Substitutions in a nanobody modelled against a YgiT-type zinc finger domain protein

The nanobody covered a surface formed by a strand and a neighbouring helix of a YgiT-type zinc finger domain protein from Pseudomonadota, where hydrophobic side chains lay among charged ones. All structures and all effects on binding were computed, and none was measured.

Target sequence: MQKCEICGGREFRQEEVDDVFRVGSRYVLVEHIPATVCVQCGERSFDAATAESLRKRLNEGEQRSARKVELEVFAY

Starting nanobody sequence: QVQLVESGGGLVQAGGSLRLSCAASGSFFVFGTVGWYRQAPGKERELVAAISSDGDTKYADSVKGRFTISRDNAKNTVYLQMNSLKPEDTAVYYCNFELDILSVRRGGPTNYWGKGTPVTVSS

Here is the predicted structure of the unmutated complex.
Amino acid sequence: MQKCEICGGREFRQEEVDDVFRVGSRYVLVEHIPATVCVQCGERSFDAATAESLRKRLNEGEQRSARKVELEVFAY
Amino acid sequence: QVQLVESGGGLVQAGGSLRLSCAASGSFFVFGTVGWYRQAPGKERELVAAISSDGDTKYADSVKGRFTISRDNAKNTVYLQMNSLKPEDTAVYYCNFELDILSVRRGGPTNYWGKGTPVTVSS
């Protein structure tokens, strides 16, 4: 039986998640990532194929067809 | 989230070969640079070889042409093939992992070290 590596929970759900990745000086939003999510603590994990696809796409640099979004930046 | 286990060390005669492995756990292994470092008694730990998440490699001058680093992302493993070993290669070899691609939602360390695997090269 699979256990969550963070909290030890044994219940998981499969869902698509969004995440922001920092690669060098770039921030990249990736939407609809297939993930396994721990029901107890919300920890996300990606299977090997998903992680490899993310690695390849994120290391390719700027995507010509990617849409852009604006983020507010506050200095604290 | 990332645990590193080195293996493949041991005793070998000069001119021989060893293959070190660094096996990692966790879904983020492919997002980082893996490096092999070594430390001989009384000396500072030094970089031997590294391979980035993008596959770029880097070698210390003292091992170029003799050592080859490679990675198998399907097995979450990085290898160091050490050929033409010399007594001066004797050291404890450590695996290091440093994230290159960081999820902003992820907390925790971005740098991890293994416990090391000893290599002895006899004359």

Residues were numbered sequentially along each chain, without an antibody numbering scheme. In the starting model, the binder's CDR3 loop paired with the target strand at Val20 and Arg22, while its Ile101 rested against target Phe21, Val23, Arg55 and Leu58. CDR1 and CDR2 lay against the target helix between Ala51 and Asn59. Each step altered the binder and was compared with the parent sequence, meaning the best design up to that point.

Step 1. Ser103 to Leu, in CDR3, was predicted to leave binding about the same. Serine had hydrogen-bonded to target Asp19 and touched Phe21, whereas leucine packed against both. Binder Phe31 and Val104 also reached target Phe21, and binder Arg105 formed a salt bridge with Asp19. These gains may have offset the lost hydrogen bond. Ser103 was retained.

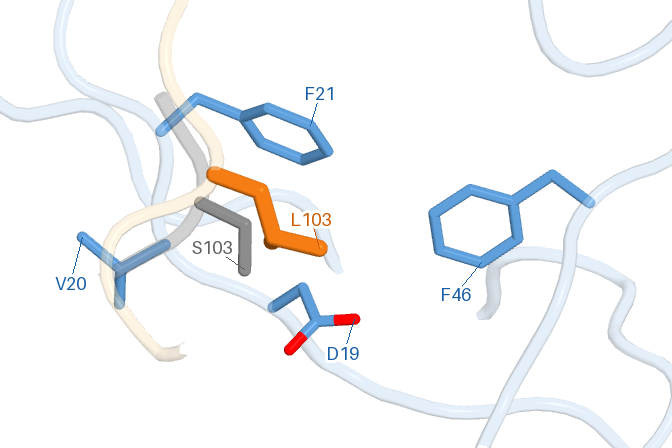
Ser103 to Leu near target Asp19, Val20, Phe21 and Phe46, with the old side chain in gray, the new one in orange and target residues in blue. The close-ups each come from a single predicted structure, whose polar contacts are dashed; the discussion ignores those that don't recur across predictions.

Step 2. Asp54 to His, in CDR2, made no appreciable difference to predicted binding. Aspartate had rested against target Asn59. Histidine added a hydrogen bond to that residue, as did the backbone of binder Ser53. Further polar bonds here seemed to be worth little, perhaps because they only replaced bonds to water, and the substitution was dropped.

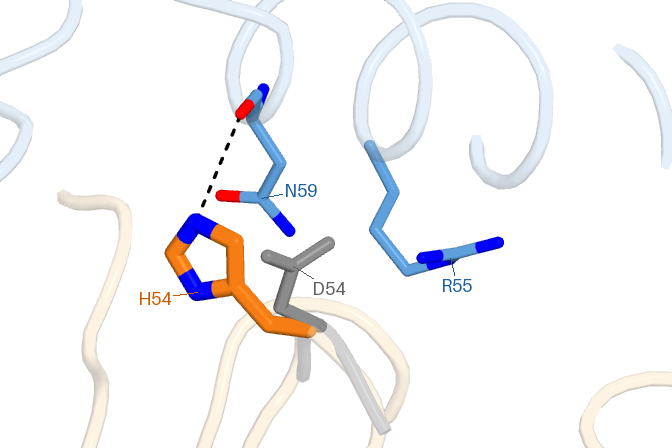
Asp54 to His beside target Arg55 and Asn59.

Step 3. Gly107 to Lys, in CDR3, was predicted to improve binding. Glycine had made no steady contact, whereas lysine hydrogen-bonded to the backbone of target Cys41, and binder Phe28 came to rest on target Phe46. The benefit need not have come from the new bond, since replacing a flexible glycine can also steady a loop. Lys107 entered the parent sequence.

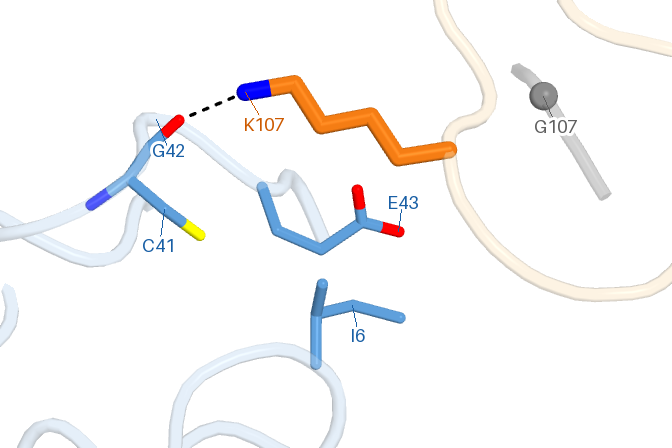
Gly107 to Lys near target Ile6, Cys41, Gly42 and Glu43.

Step 4. Phe28 to Tyr and Phe31 to Gly, made together in CDR1, were predicted to impair binding severely. Both phenylalanines had touched target Phe46, and Phe31 had also covered Ala51, Leu54 and Arg55 on the helix. The variant could not be placed on the target with confidence. Removing the ring at 31 was a plausible cause, although the added hydroxyl at 28 was not tested separately. Both were discarded.

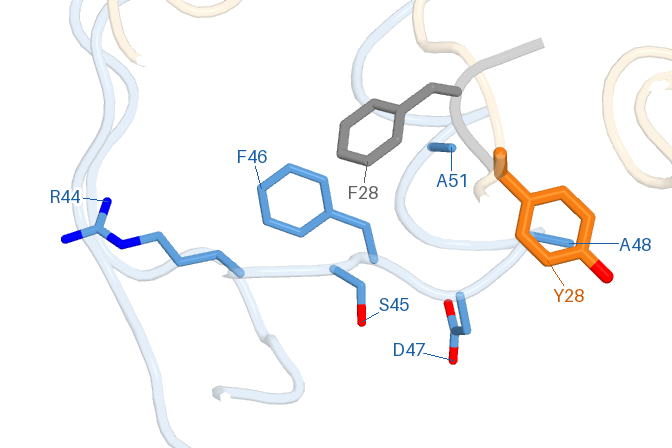
Phe28 to Tyr near target Arg44, Ser45, Phe46, Asp47, Ala48 and Ala51.

Step 5. With Lys107 to Arg, predicted binding was essentially unchanged. The hydrogen bond to the backbone of target Cys41 gave way to a salt bridge with target Glu43. The position apparently accommodated either long side chain without depending on a particular partner, and lysine stayed.

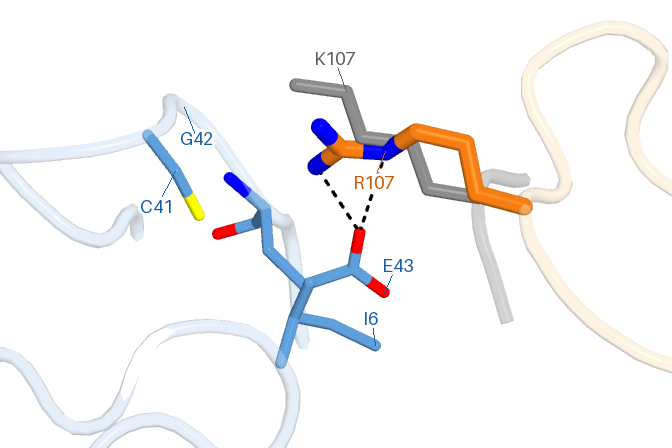
Lys107 to Arg near target Ile6, Cys41, Gly42 and Glu43.

Step 6. Arg106 to Lys, in CDR3, was predicted to impair binding. Both side chains were positive and made only glancing contact with target Glu43, so the contacts did not explain the result. Arginine was kept.

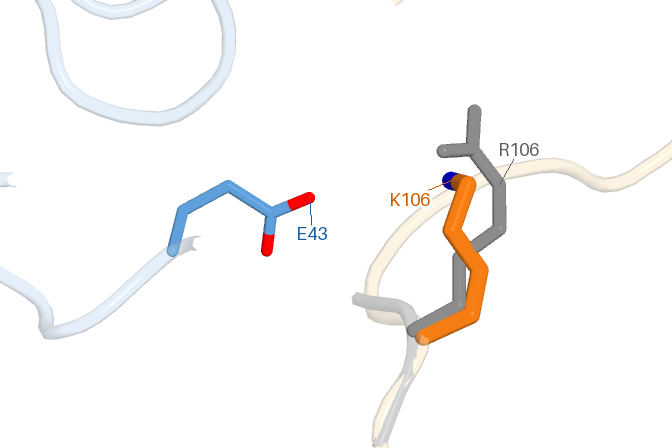
Arg106 to Lys beside target Glu43.

Step 7. The CDR3 pair Ser103 to Asn and Arg105 to Asp was predicted to weaken binding. Asparagine preserved the hydrogen bond to target Asp19 and the contact with Phe21. Arg105 had lain against the like-charged target Arg44; aspartate formed a salt bridge there but sat close to Asp19, apparently trading one repulsion for another. Binder Lys107 lost its bond to target Cys41, while binder Gln1 and Arg106 gained bonds to target Glu5 and Glu43, respectively. Neither substitution could be blamed alone, and neither was kept.

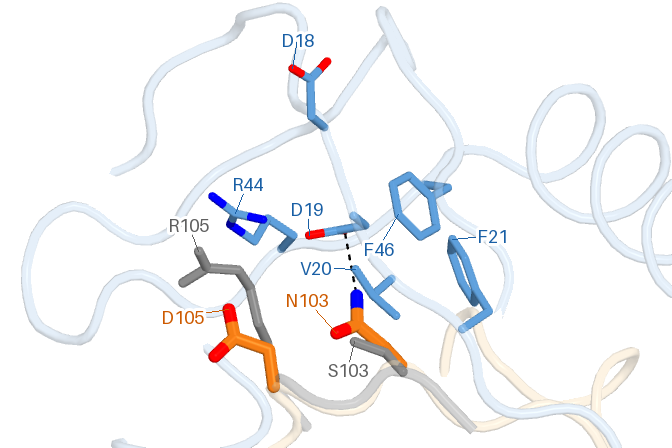
Ser103 to Asn and Arg105 to Asp near target Asp18, Asp19, Val20, Phe21, Arg44 and Phe46.

Step 8. Ser53 to Ala, in CDR2, impaired predicted binding. Serine had made backbone hydrogen bonds with target Arg55 and Asn59 and a further bond to Asn59, whereas alanine merely packed against Arg55. Binder Asp54 gained a salt bridge to Arg55 and a hydrogen bond to Asn59, but these did not compensate. The small hydroxyl side chain probably helped seat CDR2 on the helix, and it was retained.

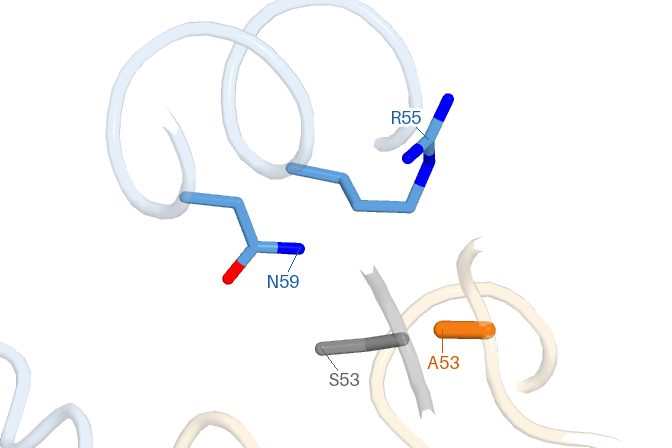
Ser53 to Ala beside target Arg55 and Asn59.

Step 9. Leu102 to Pro, in CDR3, was predicted to impair binding. A backbone hydrogen bond with target Arg22 survived, and proline also packed against that residue. However, binder Ile101 lost contact with target Val23 and Arg55, and binder Ser53 lost a bond to Asn59, though binder Ser27 reached target Phe46. Proline's constrained backbone may have fitted the strand poorly and displaced its neighbour. It was not adopted.

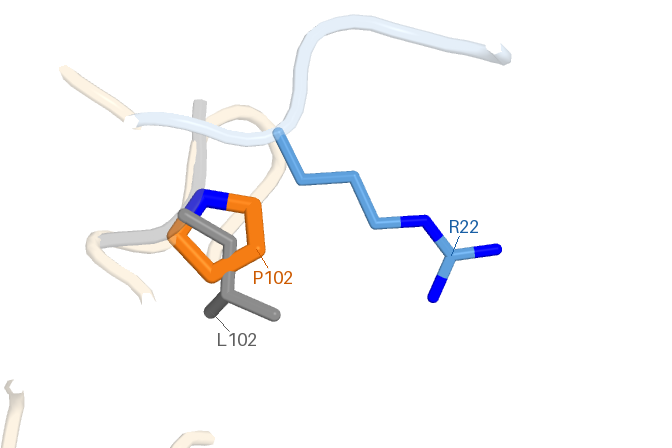
Leu102 to Pro beside target Arg22.

Step 10. Ser27 to Trp in CDR1, combined with Asp54 to Ser in CDR2, was predicted to improve binding. Ser27 had only grazed target Phe46 and Ala51, whereas tryptophan packed against both and against Ser45. Ser54 rested on target Asn59 as aspartate had. Binder Phe31 gained contact with target Phe21, and binder Phe28 left Phe46. Burial of the large indole ring was a likely explanation, but the two substitutions were not separated. Both were carried forward.

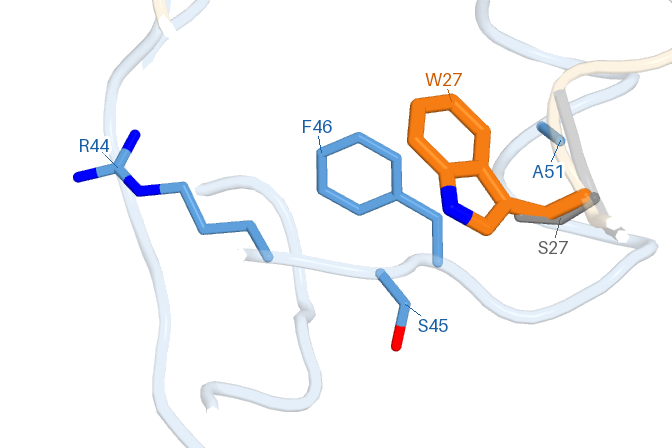
Ser27 to Trp near target Arg44, Ser45, Phe46 and Ala51.

Step 11. Lys107 to Glu had little effect on predicted binding. Lysine had packed against target Ile6 and bonded to the Cys41 backbone, while glutamate only brushed Ile6 and Glu43. Neither the positive charge nor that bond therefore seemed essential, and the gain in step 3 may have come from replacing glycine. Lys107 remained.

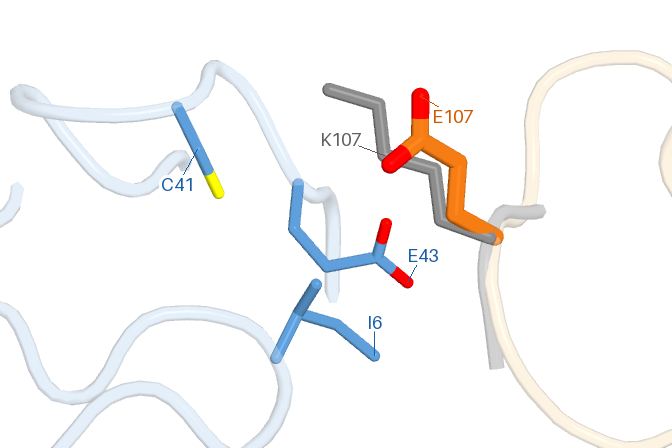
Lys107 to Glu near target Ile6, Cys41 and Glu43.

Step 12. Ser53 to Leu in CDR2, with Gly108 to Asp in CDR3, was predicted to impair binding. Leucine packed against target Arg55 and Asn59 and kept the backbone bond to Arg55, but lost serine's bonds to Asn59, which binder Ser54 now hydrogen-bonded instead. Gly108 had skimmed target Ile6, and aspartate made no lasting contact. Binder Ile101 and Lys107 also lost contact with target Arg55 and Ile6, respectively. The result agreed with step 8, although Asp108 may have contributed. The parent sequence stood.

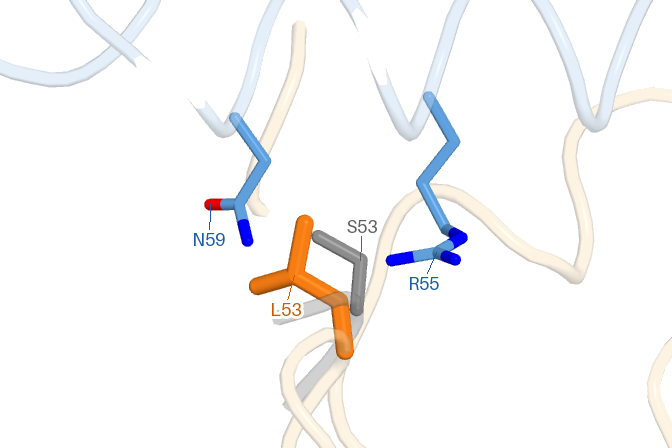
Ser53 to Leu beside target Arg55 and Asn59.

Step 13. Ile101 to Arg and Leu102 to Val, both in CDR3, produced a large loss in predicted binding. Arginine kept isoleucine's contacts with target Val23 and Leu58 and hydrogen-bonded to Asn59, but no longer packed against Phe21 or Arg55. Valine preserved the backbone bond with target Arg22. Binder Phe31 lost contact with target Phe21, and binder Ser53 lost a bond to Asn59. A positive charge probably suited this largely hydrophobic site, bordered by target Arg55, poorly. The pair was rejected.

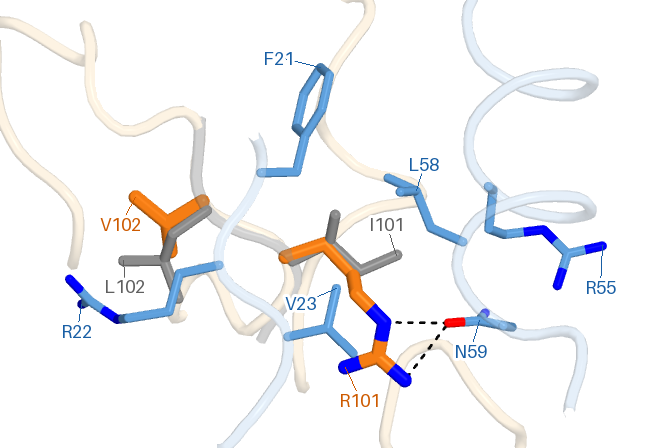
Ile101 to Arg and Leu102 to Val near target Phe21, Arg22, Val23, Arg55, Leu58 and Asn59.

Step 14. Leu102 to Val alone was predicted to improve binding, which pointed to Arg101 as the cause of the preceding loss. The backbone bond with target Arg22 was unchanged, so the contacts offered no explanation. Valine's β-branched side chain favours an extended backbone and may have stabilised the strand pairing. Val102 joined the parent sequence.

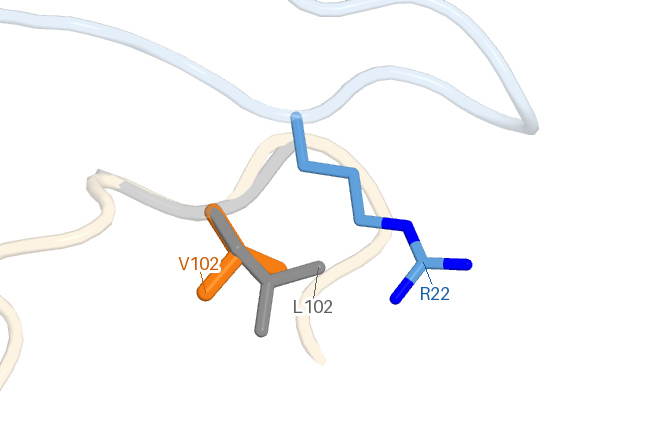
Leu102 to Val beside target Arg22.

Step 15. Gly26 to Val, in CDR1, left predicted binding much as it was. Neither residue made steady contact with the target, and binder Ser53 lost its packing against target Arg55 at no evident cost. Position 26 appeared to lie outside the interface, and glycine was kept.

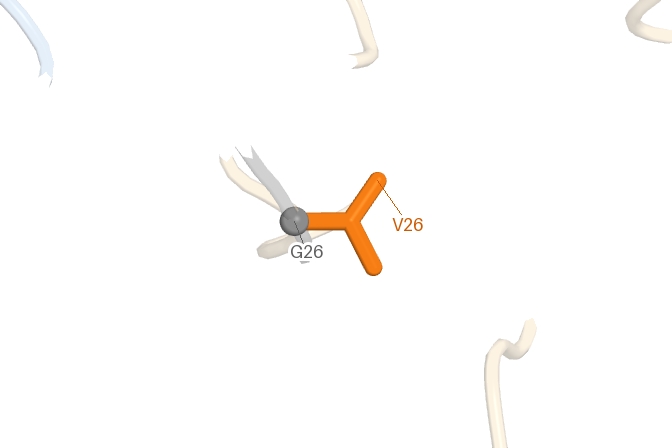
Gly26 to Val, with no target residue close enough to be drawn.

Step 16. Phe31 to His in CDR1, together with Ser103 to Phe in CDR3, was predicted to impair binding greatly. Histidine still touched target Leu54 and Arg55, but lost Phe21 and exchanged packing on Ala51 for a hydrogen bond to its backbone. Phe103 gave up serine's bond to target Asp19 and packed against Asp19, Phe21 and Arg44, while binder Arg105 lost contact with Asp19 and Arg44. Binder Val102 gained packing on target Arg22. A polar ring in the hydrophobic patch, crowding at 103, or both could have been responsible. Neither substitution was retained.

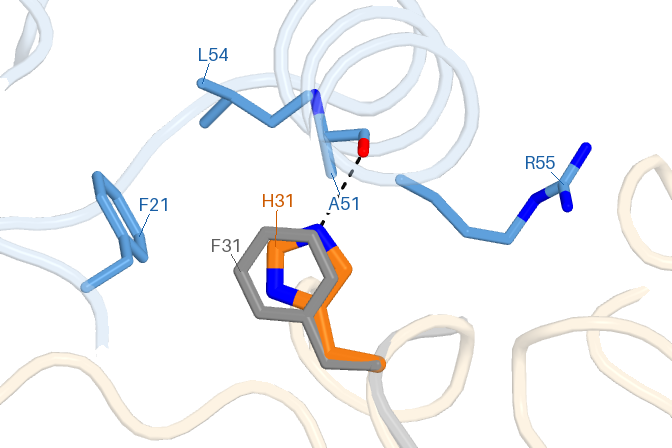
Phe31 to His near target Phe21, Ala51, Leu54 and Arg55.

Step 17. Val102 to Gly sharply impaired predicted binding. The backbone bond with target Arg22 persisted, and the only new contact was packing of binder framework residue Asn73 on target Glu52. Backbone preference offered a possible explanation where contacts did not: glycine and proline are poor strand formers, leucine is better, and valine better still. Val102 was kept.

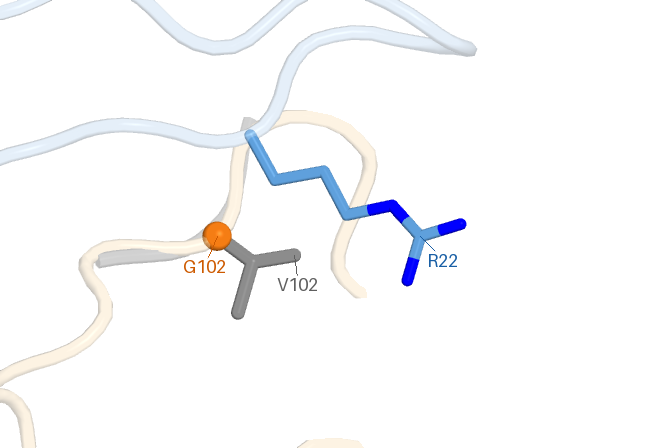
Val102 to Gly beside target Arg22.

Step 18. Asp100 to Trp, in CDR3, was predicted to impair binding. Aspartate had lain at the fringe of target Arg22, Val23 and Gly24. Tryptophan packed against Val23 and Gly24 and hydrogen-bonded to target Asn59, while binder Ser53 lost its packing on Arg55. The added contacts did not account for the decline, though the bulky ring may have strained the loop. Aspartate stayed.

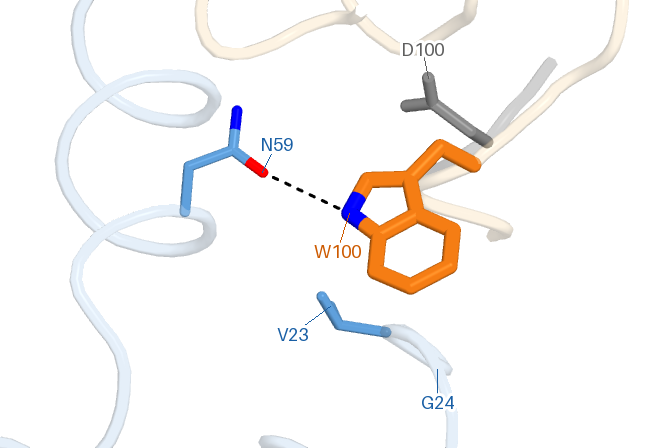
Asp100 to Trp near target Val23, Gly24 and Asn59.

Step 19. Val30 to Tyr in CDR1, with Ser54 to Arg in CDR2, had no clear effect on predicted binding. Tyrosine kept valine's contacts with target Ala51 and Arg55 and also reached Glu52, which lost its hydrogen bond to binder Asn73. Arg54 lay against target Asn59, as serine had. Both positions seemed to tolerate larger residues, unless opposing effects cancelled. Neither substitution was carried forward.

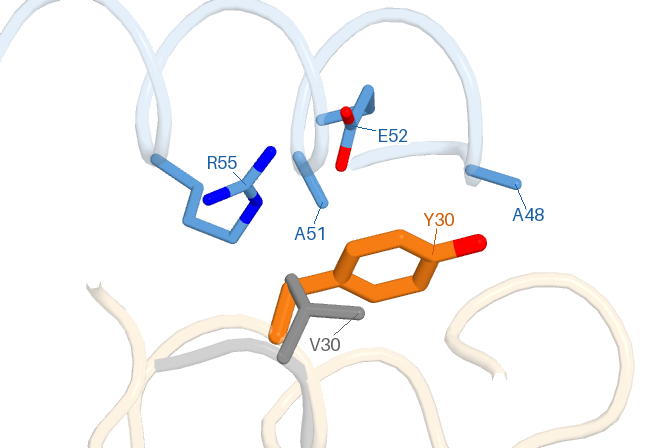
Val30 to Tyr near target Ala48, Ala51, Glu52 and Arg55.

The best design was the one obtained in step 14, carrying Ser27 to Trp, Asp54 to Ser, Leu102 to Val and Gly107 to Lys. It was predicted to bind far better than the starting nanobody, and its interface was modelled with confidence.

Final nanobody sequence: QVQLVESGGGLVQAGGSLRLSCAASGWFFVFGTVGWYRQAPGKERELVAAISSSGDTKYADSVKGRFTISRDNAKNTVYLQMNSLKPEDTAVYYCNFELDIVSVRRKGPTNYWGKGTPVTVSS

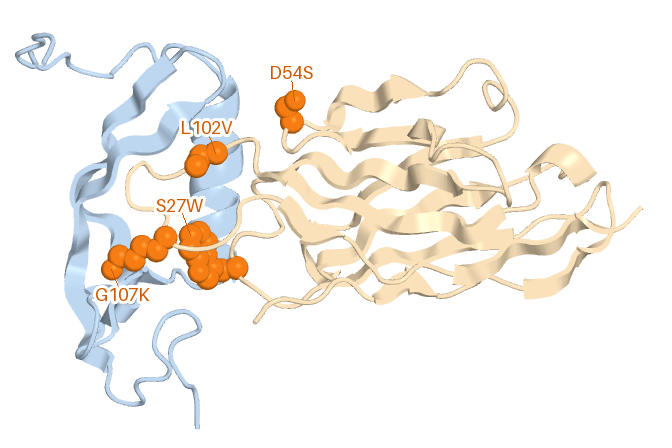
The final complex, with the target in pale blue, the binder in pale orange and side chains that differ from the start as orange spheres.

Overall, the predictions favoured a binder that paired with the target strand and covered the hydrophobic surface between strand and helix. The pairing ran from binder Val102 and Val104 to target Arg22 and Val20, and valine was the best residue tried at 102. Binder Ile101 covered target Phe21, Val23 and Leu58, and binder Phe31 covered Phe21, Ala51 and Leu54, so both positions appeared to need nonpolar side chains. A small hydrogen-bonding serine was preferred at 53, facing target Arg55 and Asn59. Tryptophan at 27, against target Ser45 and Phe46, was favoured in combination with Ser54. Position 107 accepted long side chains of either charge and made no steady contact in the final model, while 54 appeared permissive.

The predictions argued against glycine or proline at 102, arginine at 101, alanine at 53, tryptophan at 100 and lysine at 106. Paired substitutions also cautioned against replacing Phe31 or reversing the charge at 105. An added hydrogen bond or salt bridge was not in itself a reliable route to better predicted binding.